The target was NADPH-dependent 3-demethoxyubiquinone 3-hydroxylase, mitochondrial, from Caenorhabditis elegans.

Target sequence: AHTAASRQALIEKIIRVDHAGELGADRIYAGQLAVLQGSSVGSVIKKMWDEEKEHLDTMERLAAKHNVPHTVFSPVFSVAAYALGVGSALLGKEGAMACTIAVEELIGQHYNDQLKELLADDPETHKELLKILTRLRDEELHHHDTGVEHDGMKAPAYSALKWIIQTGCKGAIAIAEKI

Starting nanobody, numbered sequentially: QGQLVESGGGLVQPGGSLRLSCADAGDIFDFIYMAWYRQAPGKERELVARISSTGKTYYADFVKGRFTISRDNAKSTLYLQMNSLKPEDTAMYYCARRDLSGFLFTYGYWGQGTRVTVSA

Modelled complex:
Amino acid sequence: AHTAASRQALIEKIIRVDHAGELGADRIYAGQLAVLQGSSVGSVIKKMWDEEKEHLDTMERLAAKHNVPHTVFSPVFSVAAYALGVGSALLGKEGAMACTIAVEELIGQHYNDQLKELLADDPETHKELLKILTRLRDEELHHHDTGVEHDGMKAPAYSALKWIIQTGCKGAIAIAEKI
Amino acid sequence: QGQLVESGGGLVQPGGSLRLSCADAGDIFDFIYMAWYRQAPGKERELVARISSTGKTYYADFVKGRFTISRDNAKSTLYLQMNSLKPEDTAMYYCARRDLSGFLFTYGYWGQGTRVTVSA
């Protein structure tokens, strides 16, 4: 169980990290669509991007409600995420979908871990956050499954690409947890 | 750790209906993302429908409009209502879940399946 001070710190860390994650996802999809807009997968990417825009809006509202500033590295993460989106899409549909799989797996698992921590602390205190994070986790599961369904695992060097992307995302998460 | 138990399969005429049920003995059903899969003889297992913990649904193209996935969180039960059944729907039907434990992005828990046969 958390003290009142440590509970507030937990909530602030969650919001800051999740905002960074949703900003990254938004920028990745924007970059992918810039390359693949005219392709057969473009409508799939656009739909996922529209959902990530709603996720980002949700985290911005939570950050405002709890007076949580965004990570100081938001501009760097934004540029890096857009570049990742463009780069993955230049490898074709399979590359873009592999990136989606890698990122959504990491973000979704991170949400799931946060849900476990909030439930272990106090479900009644965290009722609003539990509801929001459960929905967002489930929508990331859908995006992950969409990436698999659109041949993301067939990308050349898929395992290496996934490892590189997830390692970078883990680094970004660690930075966002601190500042 | 819950166990998934499917029921409701059987023999039905083309155009007929069946309702599959999947009971989950687990204690965190409200946080579980669930799906129905099927496997016809000699074919790979394929997604039929999935449903989020909050009730949002997704369907494979071949079954959209004919099947409806739903869940009853109070009874910890997943359903698949199958209407307008065709012979090509003949398969073993499985329910599967993802939950808070372990690695979220695989379906770590599967039922034993219930057989659906559609023939004249």
């Amino acid at each position: 169980a958390h003290t009142a001070a440590s509970r507030q710190a937990l909530i602030e860390k969650i919001i800051r990290v999740d905002h960074a994650g949703e900003l990254g996802a938004d920028r990745i999809y924007a970059g992918q669509l810039a390359v693949l807009q005219g392709s057969s997968v473009g409508s799939v990417i656009k739909k996922m991007w529209d959902e990530e825009k709603e996720h980002l809006d949700t985290m911005e509202r939570l950050a405002a409600k709890h007076n949580v500033p965004h990570t100081v590295f938001s501009p760097v993460f934004s540029v890096a995420a857009y570049a990742l989106g463009v780069g993955s899409a230049l490898l074709g549909k399979e590359g873009a979908m592999a990136c989606t799989i890698a990122v959504e797996e990491l973000i979704g698992q991170h949400y799931n871990d946060q849900l476990k921590e909030l439930l272990a602390d106090d479900p009644e205190t965290h009722k609003e956050l539990l509801k929001i994070l459960t929905r967002l986790r489930d929508e990331e599961l859908h995006h992950h499954d969409t990436g698999v369904e659109h041949d993301g695992m067939k990308a050349p060097a898929y395992s290496a690409l996934k490892w590189i992307i997830q390692t970078g995302c883990k680094g970004a998460i660690a930075i966002a947890e601190k500042i | 750790q819950g166990q998934l138990v499917e029921s409701g399969g059987g023999l039905v005429q083309p155009g007929g209906s069946l309702r599959l049920s999947c009971a989950d003995a687990g204690d965190i059903f409200d946080f579980i993302y669930m799906a129905w899969y099927r496997q016809a003889p000699g074919k790979e297992r394929e997604l039929v429908a999935r449903i989020s913990s909050t009730g949002k649904t997704y369907y494979a193209d071949f079954v959209k409009g004919r099947f409806t996935i739903s869940r009853d969180n109070a009874k910890s039960t997943l359903y698949l209502q199958m209407n307008s059944l065709k012979p090509e729907d003949t398969a073993m039907y499985y329910c599967a879940r993802r939950d808070l434990s372990g690695f979220l992005f695989t379906y770590g828990y599967w039922g034993q399946g219930t057989r659906v046969t559609v023939s004249a």

All structures and binding outcomes here were predicted by computation, and none was measured.

## Round 1: CDR2 and CDR3

The substitutions Y58T, D99Y and L104Y made the starting design far inferior by the score. Binder Tyr58 had rested against target His142, and binder Leu104 against target Gln109, Asn112, Arg137 and Leu141. The variant could not be placed reliably, leaving the cause unknown.

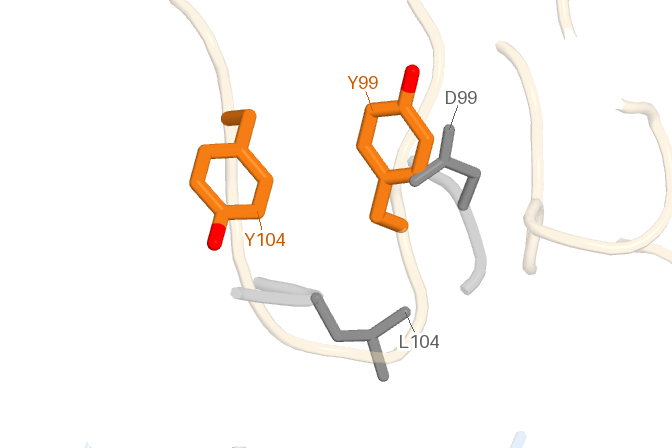
L104Y and D99Y, with the old binder overlaid on the new pose: old side chains are gray, new ones orange and target residues blue, though none is near enough to appear here. Each close-up shows one of several predicted models, with close polar atoms joined by dashes; only those that persist from model to model count as bonds in the text.

## Round 2: Hydrophobic residues of CDR3

L100Y, F103Q and F105K together scored as far inferior. Binder Phe105 had lain against target Glu105, Gly108, Gln109, Leu141 and His144. Lysine may be a poor replacement for that broad ring, but no dependable pose emerged to support this.

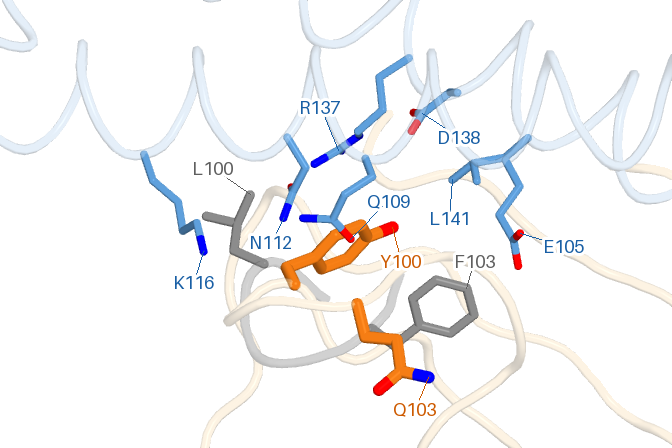
L100Y and F103Q near target Glu105, Gln109, Asn112 and Lys116.

## Round 3: Position 104

L104V left the score essentially unchanged. In CDR3, the shorter valine lost contact with target Arg137 but kept the other packing and the backbone hydrogen bond to target Gln109. New backbone bonds from binder Ser101 and Gly102 may have compensated. The starting design remained the running best.

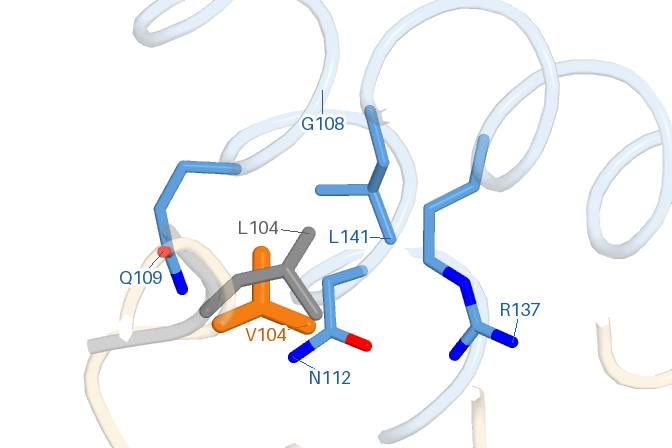
L104V with target Gln109, Asn112, Arg137 and Leu141.

## Round 4: CDR1 and CDR3

With I28D, L100F and L104P, the design scored about level with the running best. Proline, which has no backbone NH, lost the hydrogen bond to target Gln109. Binder Phe100 took up packing against target Asn112, Arg137 and Leu141, perhaps covering for the missing Leu104.

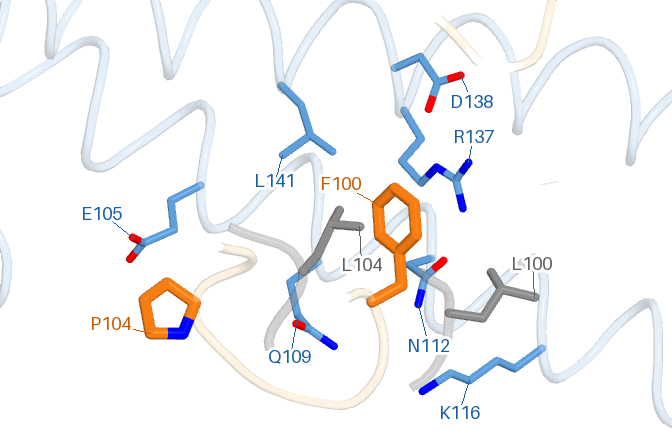
L100F and L104P with target Glu105, Asn112, Arg137 and Leu141.

## Round 5: Positions 33, 99 and 104

Y33V, D99H and L104T proved far inferior by the score. Binder Tyr33 in CDR1 had covered target Asp138 and Leu141, which a small valine might not reach, although the new pose was too uncertain to tell.

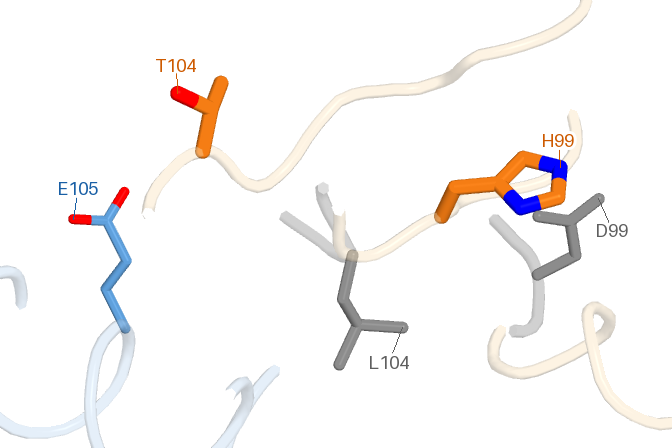
L104T and D99H near target Glu105, with the old binder overlaid on the new pose.

## Round 6: Position 58

Y58W alone was inferior by the score. In CDR2, tryptophan still packed against target His142 and added a hydrogen bond to it, while binder Phe105 lost contact with target Gln109. The larger ring may have disturbed the fit elsewhere, so a local gain can mislead.

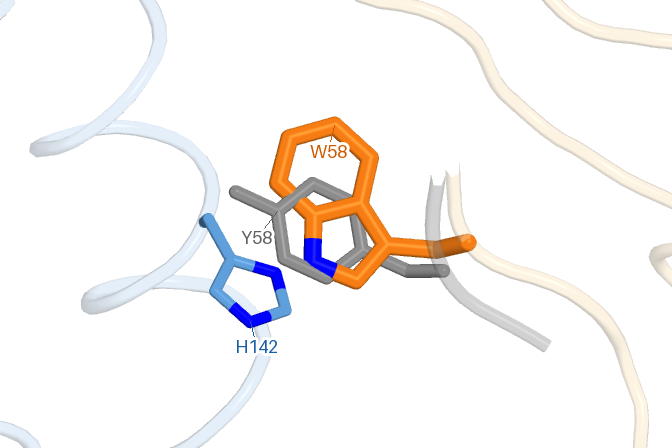
Y58W beside target His142.

## Round 7: Positions 50, 103 and 104

Combining R50L, F103Q and L104H gave a far inferior score. Binder Arg50 in CDR2 had formed salt bridges with target Asp145 and Glu149 and a hydrogen bond with target His142. A leucine side chain can do neither, possibly explaining why no trustworthy pose appeared.

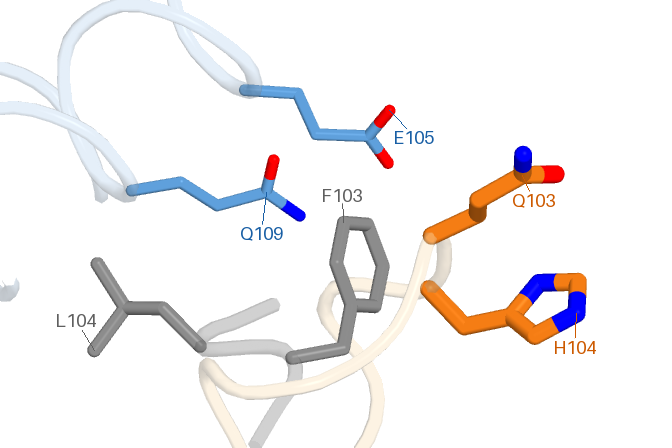
L104H and F103Q near target Glu105 and Gln109, with the old binder overlaid on the new pose.

## Round 8: Positions 31, 101 and 104

F31Y, S101D and L104V were superior by the score and became part of the running best. Binder Tyr31 kept phenylalanine's contacts, while binder Asp101 and Gly102 gained backbone hydrogen bonds to target Lys116 and Gln109, respectively. Aspartate's charge may also suit that lysine. Since L104V alone had been neutral, the gain probably involved at least one other substitution.

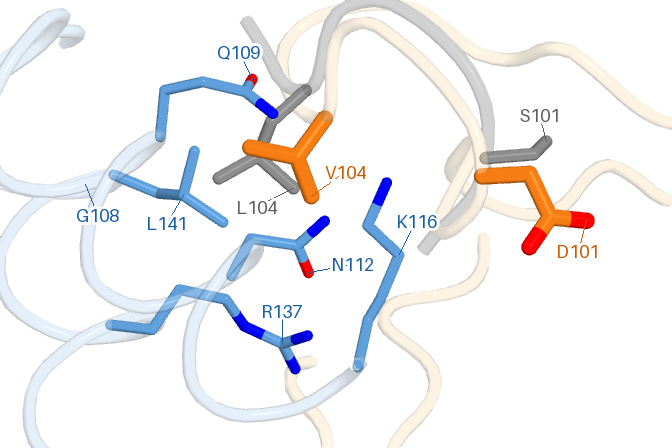
L104V and S101D with target Gln109, Asn112 and Lys116.

## Round 9: Position 54

T54D earned a superior score and was carried forward. In CDR2, threonine had packed against target Arg135, whereas aspartate only grazed target Arg135 and Asp138. Attraction to the arginine is plausible, but the contacts did not explain the gain.

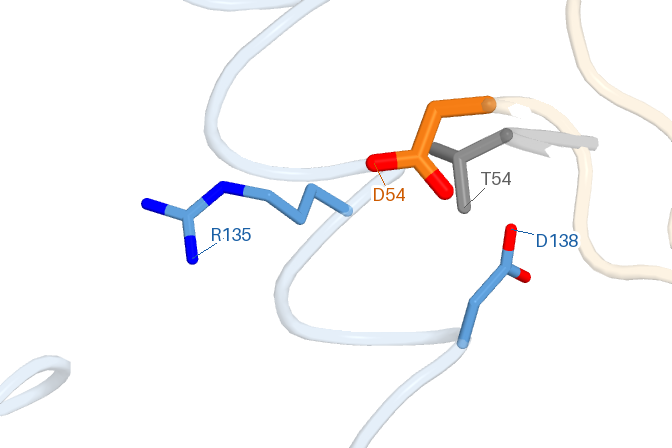
T54D beside target Arg135 and Asp138.

## Round 10: Position 31

Y31L made no real difference to the score and was not kept. Leucine lost target Leu130 but retained packing with target Leu119 and Thr134 and the backbone bond to target Arg137. This patch apparently accepted hydrophobic bulk without requiring a ring.

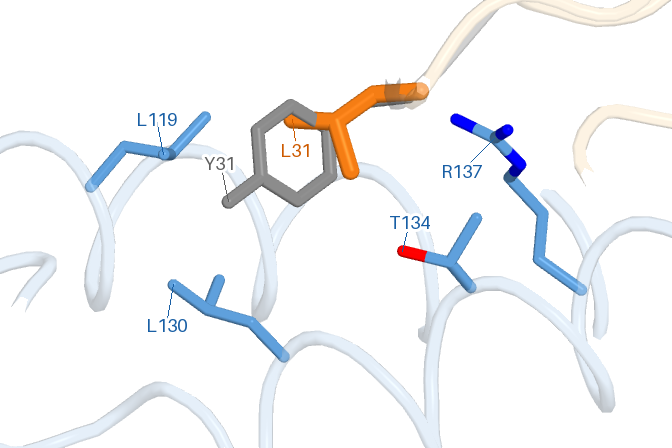
Y31L with target Leu119, Leu130, Thr134 and Arg137.

## Round 11: Positions 50, 98, 102 and 104

The variant carrying R50Y, R98N, G102Y and V104M was far inferior by the score. Replacing both binder arginines removed their salt bridges to target Asp145 and Glu149, and binder Asp61 came close to the like-charged Glu149. Binder positions 102 and 104 also lost their backbone bonds to target Gln109, so either region could have been responsible.

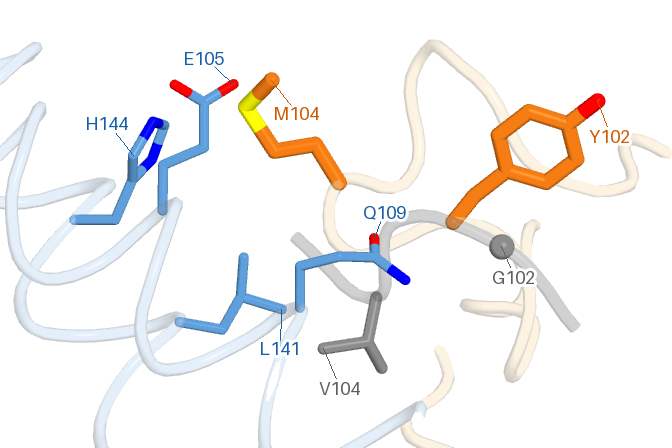
V104M and G102Y near target Gln109 and His144, with the old binder overlaid on the new pose.

## Round 12: Positions 53, 56 and 106

S53T, K56R and T106P came out far inferior by the score. Binder Thr53 added packing with target Thr134, and binder Arg56 a salt bridge with target Glu51, but binder Tyr31 and Tyr33 lost some packing. Position 106 had no stable contact before or after, though proline could have reshaped CDR3.

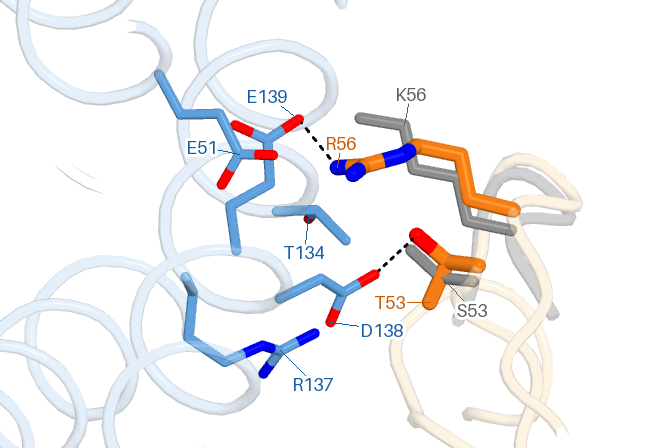
S53T and K56R with target Glu51, Thr134, Asp138 and Glu139.

## Round 13: CDR1 and CDR2

I28L, S53T, D54T and K56R produced a superior score and a new running best. Binder Thr53 kept serine's hydrogen bonds to target Asp138 and, with its extra methyl group, packed against target Thr134 and Asp138. Binder Arg56 paired with target Glu51 in place of Glu139, the restored Thr54 met target Arg135 again, and binder Leu28 made no lasting contact.

S53T and K56R had also appeared in round 12, suggesting that the trouble there came from their context, such as binder Pro106 or Asp54.

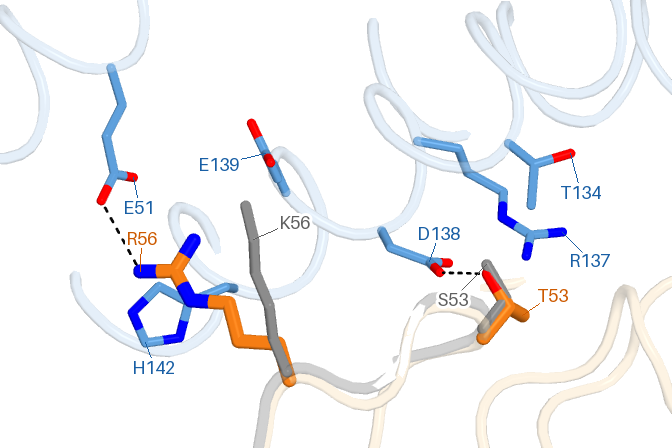
S53T and K56R with target Glu51, Thr134, Asp138 and His142.

## Round 14: All three loops

By the score, Y31F, I32S, T53S and D101S were inferior to the running best. Binder positions 31 and 101 kept their contacts, but Ser53 lacked threonine's packing. Binder Arg50, though unchanged, lost its hydrogen bond to target His142 and salt bridge to target Glu149, which may have added to the cost.

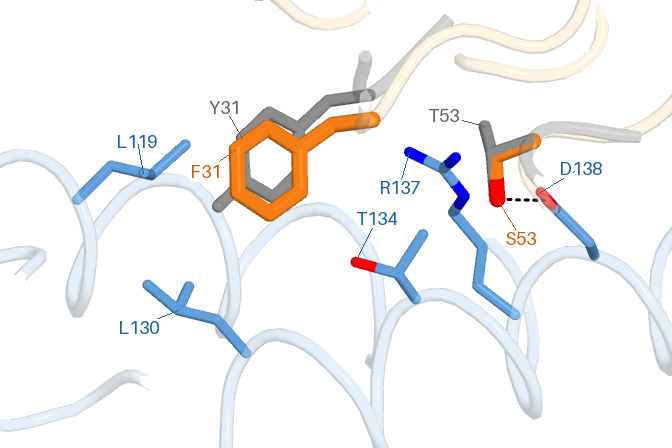
Y31F and T53S with target Leu119, Leu130, Thr134 and Asp138.

## Round 15: Positions 28, 53 and 104

Restoring three starting residues through L28I, T53S and V104L gave a far inferior score. Binder Leu104 reached target Arg137 and Leu141 again, but Ser53 lost packing with target Thr134 and Asp138, and binder Asp101 lost its bond to target Lys116. Like round 14, this hinted at a preference for Thr53 without isolating it.

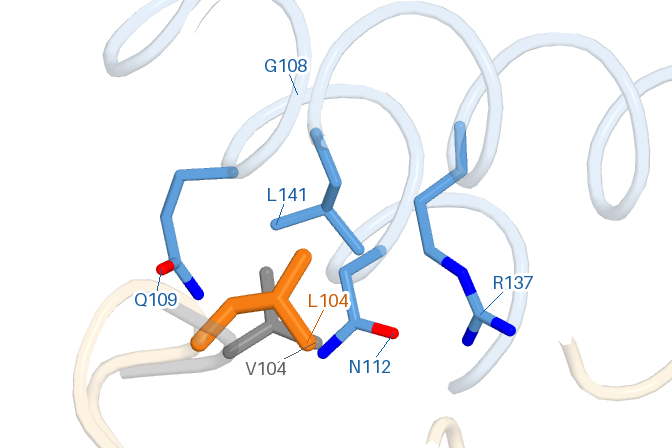
V104L with target Gln109, Asn112, Arg137 and Leu141.

## Round 16: Positions 56, 98 and 105

R56H, R98V and F105R were far inferior by the score. They removed the binder arginines paired with target Glu51 and Asp145 and put a charge where a ring had covered target Leu141. With no reliable pose, these possible costs could not be separated.

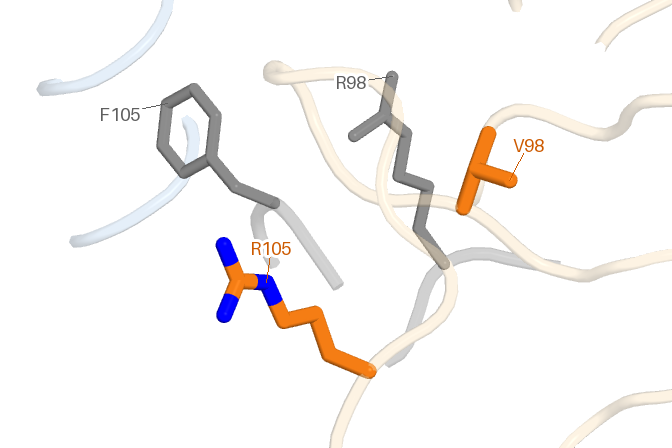
F105R and R98V, with the old binder overlaid on the new pose and no target residue close enough to draw.

## Round 17: Positions 31, 52 and 58

After Y31Q, S52R and Y58E, the score was far inferior. Polar Gln31 in the binder only brushed target Leu119 and Arg137, giving up tyrosine's packing. Binder Arg52 and Glu58 both hydrogen-bonded to target His142 while binder Arg50 lost that bond, suggesting competition for one partner.

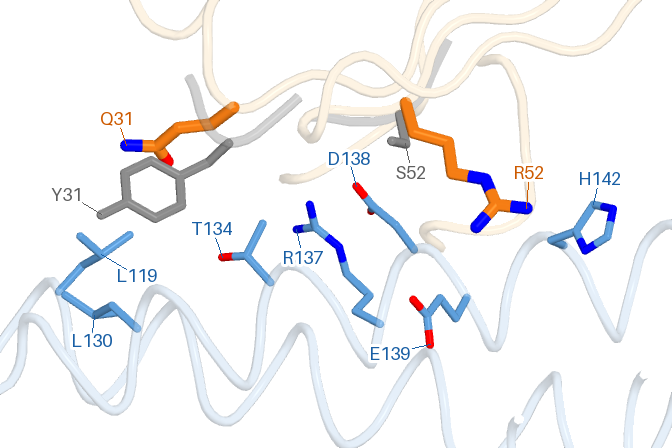
Y31Q and S52R with target Leu119, Arg137, Asp138 and His142.

## Round 18: Positions 31, 56, 101 and 105

Y31F, R56Y, D101W and F105H yielded a design far inferior by the score. Binder Tyr56 could not replace the salt bridge to target Glu51, Trp101 added bulk, and His105 was more polar than phenylalanine. The pose was too uncertain to show which mattered.

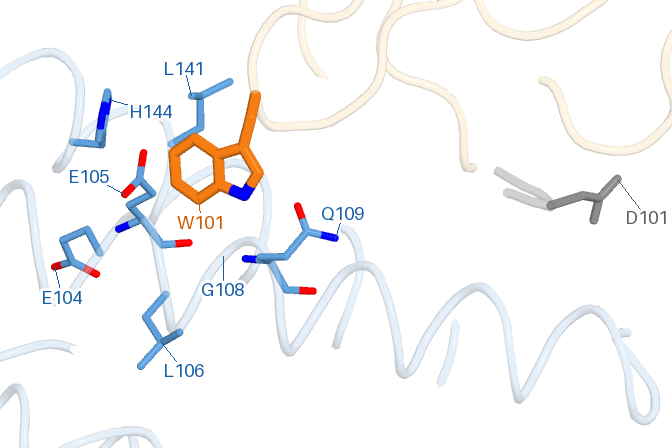
D101W near target Glu105, Gln109, Leu141 and His144, with the old binder overlaid on the new pose.

## The final design

The best design overall came from round 13 and differed from the start by I28L, F31Y, S53T, K56R, S101D and L104V. It was far superior to the start by the score, and its interface was predicted with moderate confidence.

Final sequence: QGQLVESGGGLVQPGGSLRLSCADAGDLFDYIYMAWYRQAPGKERELVARISTTGRTYYADFVKGRFTISRDNAKSTLYLQMNSLKPEDTAMYYCARRDLDGFVFTYGYWGQGTRVTVSA

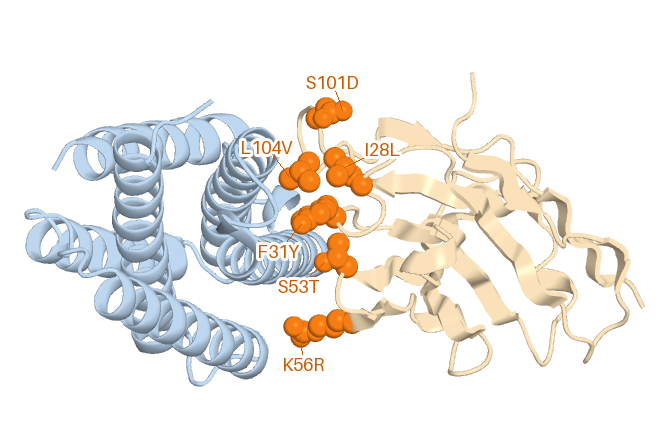
The final complex, with the target pale blue, the binder pale orange and side chains that differ from the start as orange spheres.

## What the predictions favored

Against these target helices, the predictions favored positive binder residues facing acidic ones: Arg50 and Arg98 at target Asp145, Arg50 also at Glu149, and Arg56 at Glu51. They favored hydrophobic bulk at binder position 31 against target Leu119, and rings at binder positions 33, 58 and 105 along target Leu141, His142 and His144. A small hydroxyl side chain at binder position 53, probably best threonine, suited target Asp138. CDR3 held target Gln109, Asn112 and Lys116 largely through its backbone, with Asp101 and a compact Val104 in the best combination.

Tryptophan at binder position 58 was disfavored on its own. The other things to avoid were inferred from combined substitutions: removing binder Arg50 or Arg98, putting glutamine at 31 or proline at 106, and replacing Phe105 with a polar or charged residue.